Biochemist: A tryptophan sits on a loop beside the strands that form the binding site of this Streptomyces DUF4288 domain-containing protein. Our starting point is an 88-residue helical minibinder.

The target sequence is MDDVGSWWILVETTTWTHRAWELVRTVPVDGDRDRALARAAELARTCGASGGDSDDPGATGRRVFRVSETNWLVEIAHSRWDESTGSPSTTTTHDRVSAAVLEHAHEPPPAEPPPPGPLRRAFGRG

The starting binder is SEELYRAVKGIVDGFVDLITEMAKEGEPEEALDEALERYLDTAEGVVEYMRRNGVDEDMRYRLVRLRSTYAEILRAIIRNYKERRRAQ

This is the structural model for those sequences.
């Protein structure tokens, strides 16, 4: 089924180079724009949090900025003790959460083996 | 699965321990930078493994976030180390 016209939540996170955004989640939404906005707002409040017991959620800070009607910038802060300096250290990462309409979709055809090189064609065929 | 997440978490924690120990031992700054590059290469290998093996999108997000978080942690350790050496 072609899902063109449906609403999706997009989650991007900054790469370690801080020069690009990486699309890391696409979540389809059953419903209209209002439901998509509500879902995006919910994800903006919860994304990047540790979902399990293995992370330290108590050391995580969050600021959520509504940058437009359909876009949120999420700043996630992690506090830790830096044993190498004997001092506290705080680092930040960023996520971007947006609600968007899928406007076009097309899958690529299966890849084919490349044709033989010119030398192989000349000699292989004989 | 949560087993995969815990395994990856152990690996990235190991890099924090490694770079912290290098800083405590007074290793050259270039060596710490090189260790960060090894971390980034390892983290990219994990992401590629996830793509090949069909890890679900939620777990993929959690692991990508973990990679980025730990990259920032390691950078902070190295930055603080370099600042300490300048203060000496």
């Amino acid at each position: 089924m072609d899902d063109v016209g449906s609403w999706w939540i997009l989650v991007e996170t900054t790469t370690w180079t801080h020069r690009a955004w990486e699309l890391v989640r696409t979540v389809p939404v059953d419903g209209d724009r209002d439901r998509a906005l509500a879902r995006a707002a919910e994800l903006a409040r919860t994304c990047g949090a540790s979902g399990g017991d293995s992370d330290d959620p108590g050391a995580t800070g969050r600021r959520v900025f509504r940058v437009s009607e359909t876009n949120w910038l999420v700043e996630i802060a992690h506090s830790r003790w830096d044993e190498s300096t004997g001092s506290p250290s705080t680092t930040t990462t960023h996520d971007r959460v947006s609600a968007a309409v899928l406007e076009h979709a097309h899958e690529p055809p299966p890849a084919e083996p490349p044709p033989p090189g010119p030398l192989r064609r000349a000699f292989g065929r004989g | 699965s949560e087993e995969l997440y815990r395994a990856v978490k152990g690996i990235v924690d190991g890099f924090v321990d490694l770079i912290t120990e290098m800083a405590k031992e007074g290793e050259p700054e270039e060596a710490l930078d090189e260790a960060l590059e090894r971390y980034l290469d390892t983290a990219e290998g994990v992401v590629e493994y996830m793509r090949r093996n069909g890890v679900d999108e939620d777990m993929r997000y959690r692991l990508v976030r973990l990679r980025s978080t730990y990259a920032e942690i390691l950078r902070a350790i190295i930055r603080n180390y370099k600042e300490r050496r300048r203060a000496q």

Structural biologist: That tryptophan is the target's W16, and the binder's third helix lies along the neighboring strands. Every structure and binding effect we discuss is a computational prediction, not a measurement.

Biochemist: We compare each mutant with the parent sequence, the best design so far. Take Y to L at position 61 with R to I at position 75: beneficial, detrimental or neutral?

Structural biologist: Strongly detrimental, by prediction. The binder's Y61 rests against the target's V11, V24, R25 and G48, and hydrogen bonds to D95 and the G48 backbone. Leucine, shorter and without a hydroxyl, keeps only V24. I75 gives up arginine's hydrogen bond to the target's W16 backbone, so either edit could contribute.

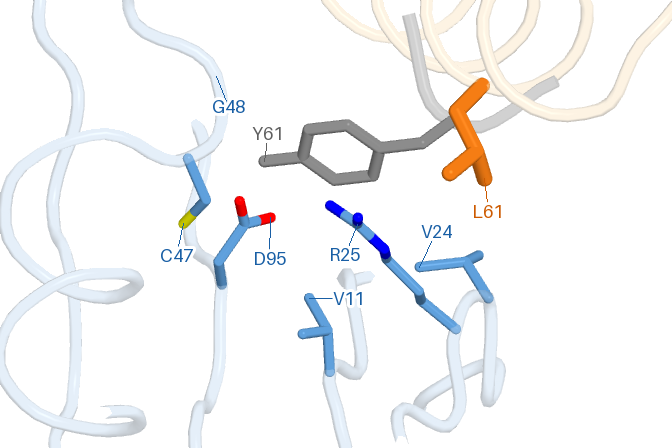
Y to L at position 61 near target V11, V24, G48 and D95, with the old side chain gray, the new one orange and target residues blue. Dashes in these pictures mark polar contacts in a single prediction; the description keeps to bonds found in a majority of the models.

Biochemist: Does A to E at position 23 with Y to F at position 61 outperform the parent?

Structural biologist: No, it is predicted to underperform badly, with no reliable bound arrangement. Phenylalanine keeps the ring but lacks the hydroxyl, suggesting that Y61's hydrogen bonds matter. However, the other edit adds charge where alanine grazes the target's S84.

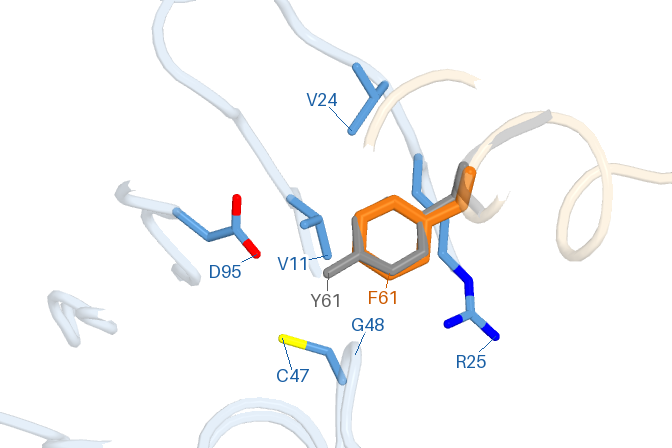
Y to F at position 61, with target V11, V24, G48 and D95.

Biochemist: What do E to V at position 72 and R to G at position 75 do to the interaction?

Structural biologist: Nothing notable; the modelled interaction holds. Valine trades glutamate's hydrogen bond to the target's H18 for packing against W16 and T93, while keeping T91. Glycine loses the bond to the W16 backbone. R75 therefore seems dispensable, which points toward position 61 as the trouble in the first mutant.

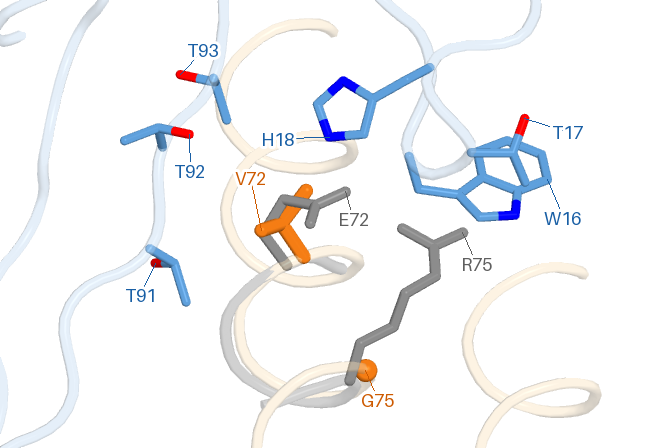
E to V at position 72 and R to G at position 75, with target W16, H18, T91 and T93.

Biochemist: Evaluate L to Y at position 40 with R to M at position 67: better binder, worse or equivalent?

Structural biologist: A better binder, as computed, and it becomes the parent sequence. Tyrosine keeps leucine's contact with the target's W16 and adds T17. Methionine stays against W16 but surrenders arginine's salt bridge to E22. The binder's E44 and V47 also engage W16 now. A snugger, less charged setting for the indole may explain the gain, though the edits cannot be separated.

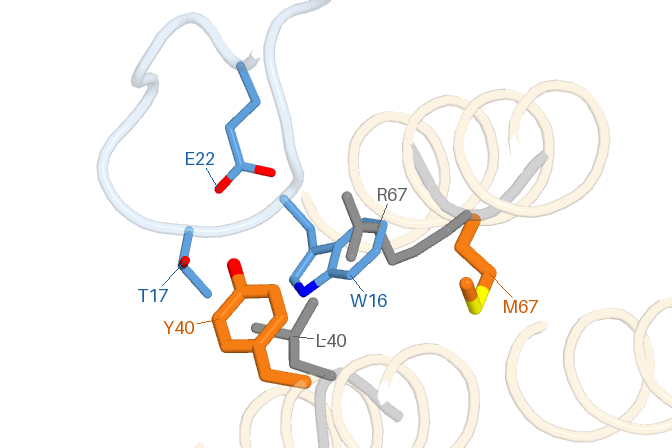
L to Y at position 40 and R to M at position 67, with target W16, T17 and E22.

Biochemist: For tighter binding, is R to F at position 65 with S to L at position 68 worth synthesizing?

Structural biologist: No, it is expected to bind far worse, and no convincing complex emerges. In the parent, R65 hydrogen bonds to the target's T93, and S68 to the T14 backbone. Neither replacement can do that, and their greasy bulk may fit poorly against the strands.

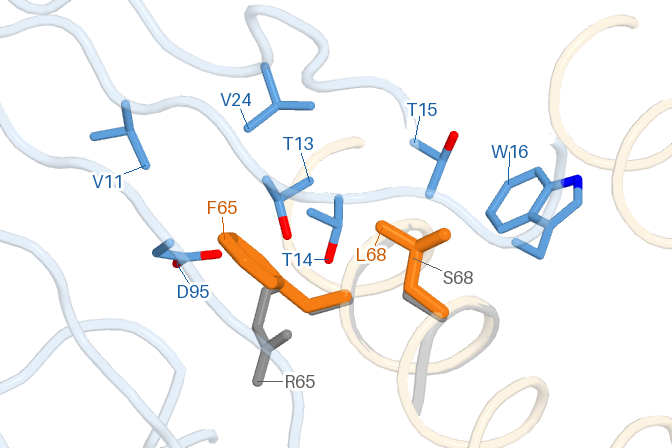
R to F at position 65 and S to L at position 68, laid onto the parent's pose near target T13, T14, W16 and D95.

Biochemist: Is Y to N at position 5 with V to K at position 64 likely to gain or lose affinity?

Structural biologist: Likely neither; predicted affinity holds. Y5 only brushes the target, and asparagine makes no lasting contact. V64 sits loosely by the target's T13, T15, W16 and V24, whereas lysine forms a salt bridge with E22. The cost of taking charges out of water may offset that pairing.

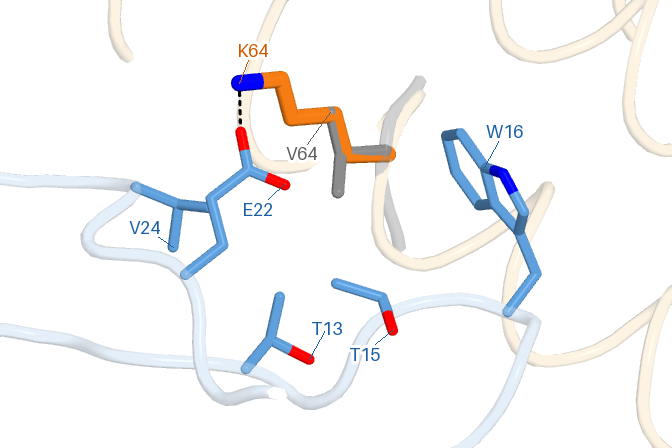
V to K at position 64, with target T13, T15, W16, E22 and V24.

Biochemist: How would you label M to F at position 67 with I to R at position 77?

Structural biologist: Severely detrimental in the prediction. Phenylalanine packs against the target's W16, as methionine does. But where isoleucine skims the target's R80, D82 and S84, arginine brings a positive charge close to that R80. The binder's T20 and K24 also lose their hold on the E83 and S84 loop. Repulsion is a plausible cause, though the rigid ring may contribute.

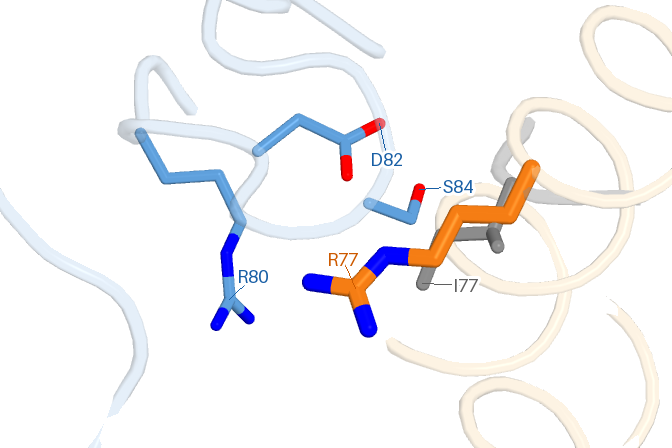
I to R at position 77, with target R80, D82 and S84.

Biochemist: Does E to Q at position 57 with N to R at position 80 beat the parent?

Structural biologist: Yes, it is predicted to outperform, and both edits carry forward. Glutamine preserves glutamate's contacts with the target's R25 and T26 backbone. N80 scarcely reaches the target, but arginine forms a salt bridge with D82 and hydrogen bonds to T85, S87, S89 and the P88 backbone. That oxygen-rich patch suits a guanidinium group, making the arginine the likelier contributor.

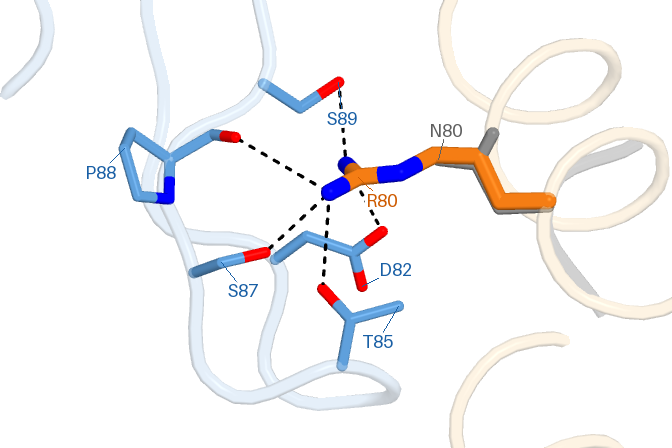
N to R at position 80, with target D82, T85, S87, P88 and S89.

Biochemist: What happens to the interaction with E to D at position 44 and S to A at position 68?

Structural biologist: It holds, according to the prediction. Aspartate retains the hydrogen bond to the target's W16, though not glutamate's packing. Alanine loses serine's bond to the T14 backbone. That bond appears optional, so small size may matter more at position 68.

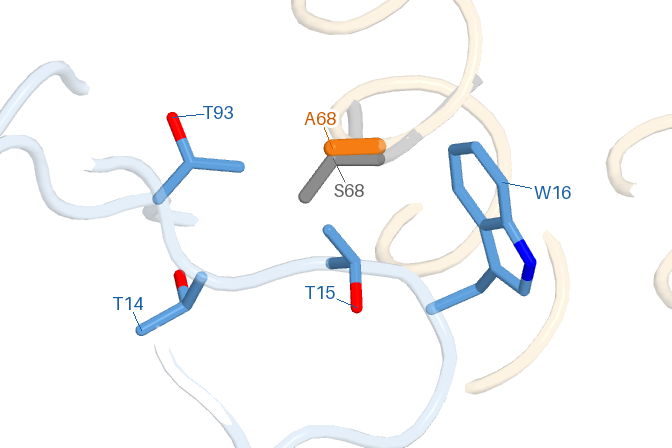
S to A at position 68, with target T14, T15, W16 and T93.

Biochemist: Is R to T at position 65 with R to V at position 80 better, worse or equivalent?

Structural biologist: A worse binder, by prediction. R65 touches the target's G48 and I76 and hydrogen bonds to H78 and T93; threonine keeps just G48. Valine at position 80 retains only packing against T85. Both seem too short to replace arginine's polar contacts.

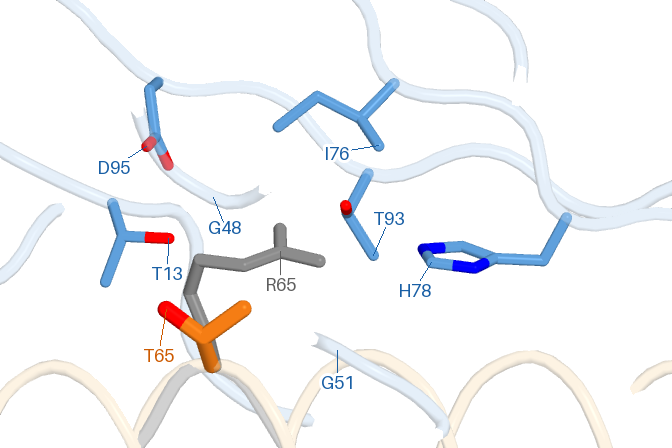
R to T at position 65, with target G48, I76, H78 and T93.

Biochemist: Would R to K at position 60 with R to Y at position 80 be worth making?

Structural biologist: No, its predicted binding is far worse. Lysine keeps contact with the target's V24 and adds a salt bridge to E22 and a hydrogen bond to the L23 backbone. Tyrosine, though, merely leans on T85, losing arginine's salt bridge and hydrogen bonds. That loss probably contributes, and the binder's Y61 also slips off the target's V11.

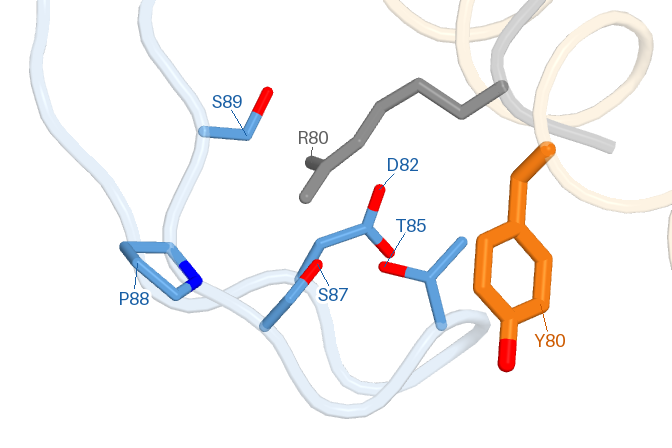
R to Y at position 80, with target D82, T85, S87, P88 and S89.

Biochemist: Should V to E at position 47 with R to Y at position 80 gain or lose affinity?

Structural biologist: It is predicted to lose affinity. Glutamate stays against the target's W16, like valine, but puts a negative charge near E22. Tyrosine again keeps only T85. The drop is smaller than in the previous mutant despite the shared edit, and the contacts do not clearly explain why.

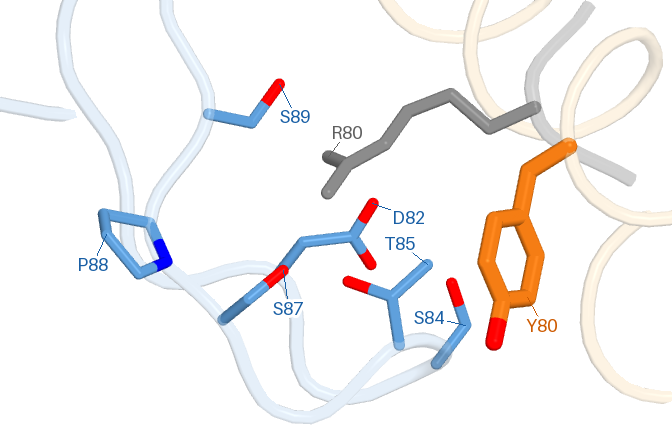
R to Y at position 80, with target D82, S84, T85, S87 and S89.

Biochemist: Choose a label for Q to E at position 57 with I to F at position 73.

Structural biologist: Neutral, as modelled. Glutamate makes the same contacts as glutamine. Phenylalanine extends isoleucine's packing from the target's R80 to D82 and S89, and the binder's Y70 also meets that arginine. The extra contact brings no evident benefit.

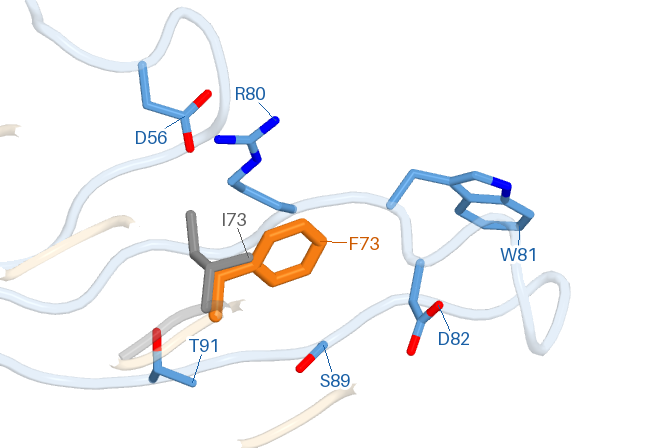
I to F at position 73, with target R80, D82 and S89.

Biochemist: Does E to N at position 2 with R to K at position 80 outperform the parent?

Structural biologist: No, they are predicted to perform alike. Position 2 has no stable target contact either way. Lysine keeps packing against the target's T85 and a hydrogen bond to S89, though the D82 salt bridge disappears. A long, positive side chain may be enough here, without arginine's full network.

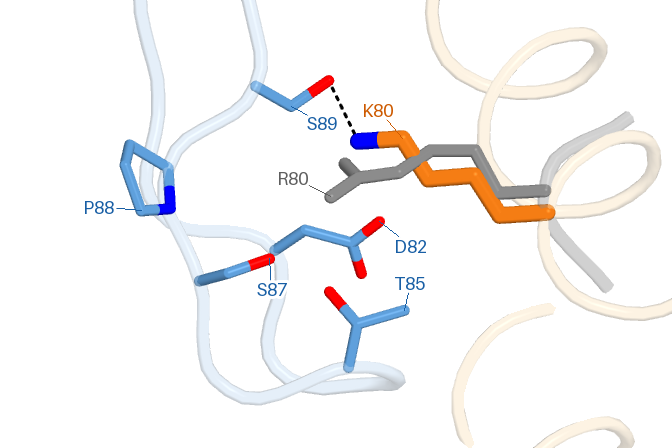
R to K at position 80, with target D82, T85, S87, P88 and S89.

Biochemist: Say what D to H at position 13 and Y to N at position 70 do to the interaction.

Structural biologist: Nothing notable is predicted. Histidine removes a negative charge near the target's D55 and hydrogen bonds to D53, while position 70 only grazes the target with either residue. This acidic edge may be too exposed to water for such changes to count.

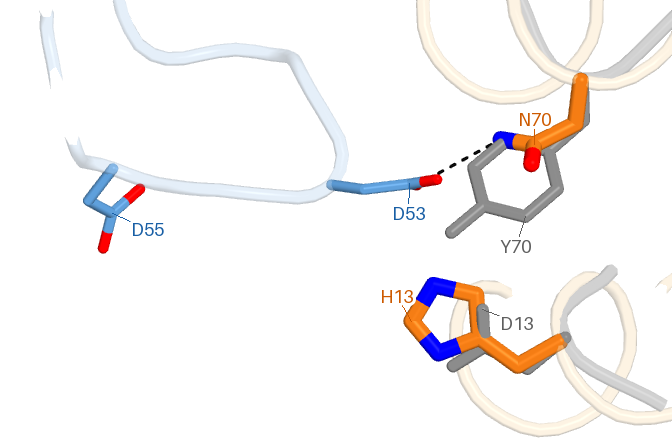
D to H at position 13 and Y to N at position 70, with target D53 and D55.

Biochemist: How do you evaluate Y to I at position 40 with V to Y at position 64?

Structural biologist: As a better predicted binder, which becomes the parent sequence. Isoleucine maintains the packing against the target's W16. V64 touches T13 and V24, while tyrosine also covers T15, W16 and E22. The ring appears to fill space that valine leaves open, although the edit at position 40 may help too.

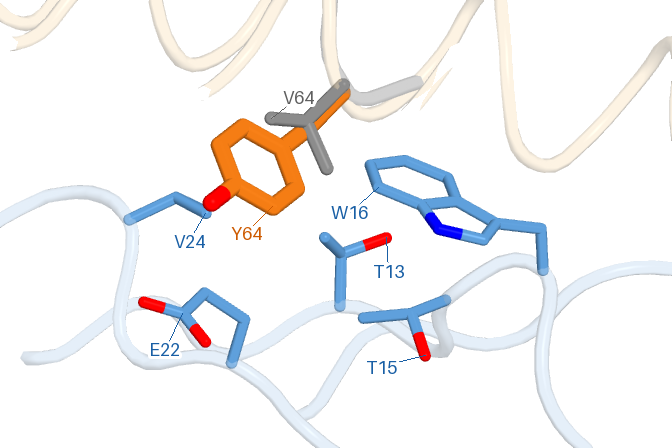
V to Y at position 64, with target T13, T15, W16, E22 and V24.

Biochemist: Is K to R at position 9 with Y to R at position 64 worth synthesizing?

Structural biologist: No, it is expected to bind worse. Position 9 loses its salt bridge to the target's D53. R64 keeps W16 and V24 and pairs with E22, but abandons T13 and T15, while the binder's R60 loses its own E22 bridge. The arginines may compete, so the new charge seems a poor trade for the ring.

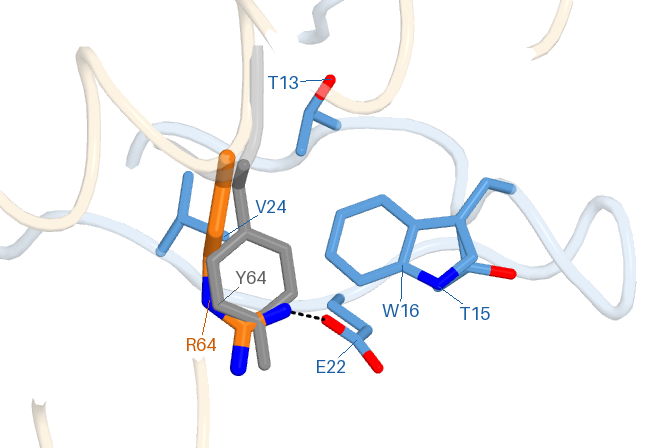
Y to R at position 64, with target T13, T15, W16, E22 and V24.

Biochemist: Assess Q to L at position 57 with R to A at position 80: affinity gained or lost?

Structural biologist: Lost, the prediction says. Leucine gives up glutamine's packing against the target's R25 and its hydrogen bond to the T26 backbone. Alanine hardly reaches T85. Polar anchors go from both ends of the helix, and either loss could matter.

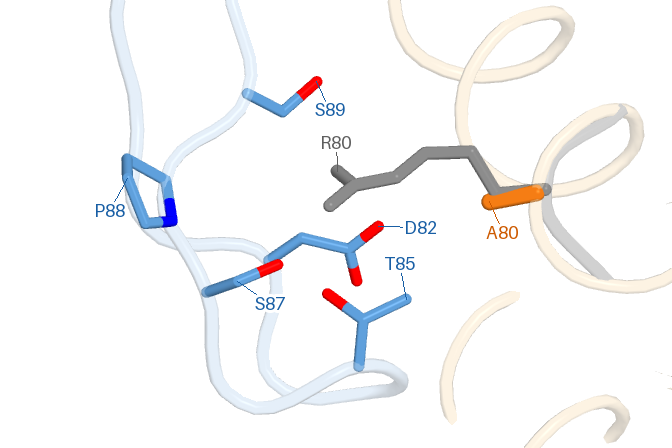
R to A at position 80, with target D82, T85, S87, P88 and S89.

Biochemist: Is Y to W at position 5 with A to Y at position 43 beneficial, detrimental or neutral?

Structural biologist: Heavily detrimental, as computed. Tryptophan settles against the target's D55, where tyrosine only brushes D53. A43 sits against the target's W16, but tyrosine there meets T17 instead, and the binder's E44 and V47 lose W16 as well. The bulky ring probably crowds the indole out of its niche.

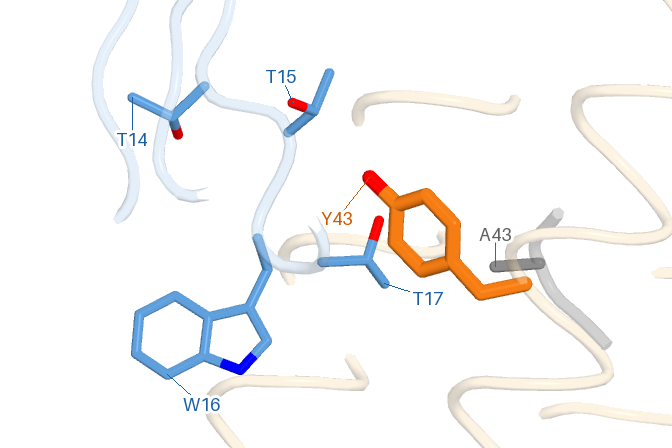
A to Y at position 43, with target T14, T15, W16 and T17.

Biochemist: Which design comes out best overall?

Structural biologist: The current parent, with a confidently modelled interface and far better predicted binding than the start. It carries L to I at position 40, E to Q at position 57, V to Y at position 64, R to M at position 67 and N to R at position 80.

Its sequence is SEELYRAVKGIVDGFVDLITEMAKEGEPEEALDEALERYIDTAEGVVEYMRRNGVDQDMRYRLYRLMSTYAEILRAIIRRYKERRRAQ

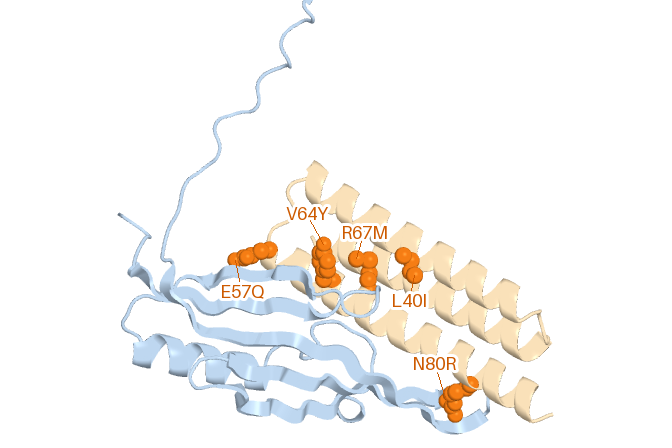
The final complex, with the target pale blue, the binder pale orange and side chains that differ from the start as orange spheres.

Biochemist: What does this target want from a binder?

Structural biologist: Allowing for the paired edits, the predictions favor a mostly nonpolar cradle for the target's W16, built from the binder's I40, V47, M67 and a small residue at 43. Along the strands they favor Y61 with its hydroxyl, a broad ring such as tyrosine at 64, arginine at 65 and something small at 68. Toward the helix ends, they favor glutamine or glutamate at 57 and arginine or lysine at 80, facing the target's D82 and its serine and threonine neighbors.

They disfavor bulk at binder positions 43 and 68, uncharged residues at 80, and like charges brought together, whether positive at 77 beside the target's R80 or negative at 47 beside its E22.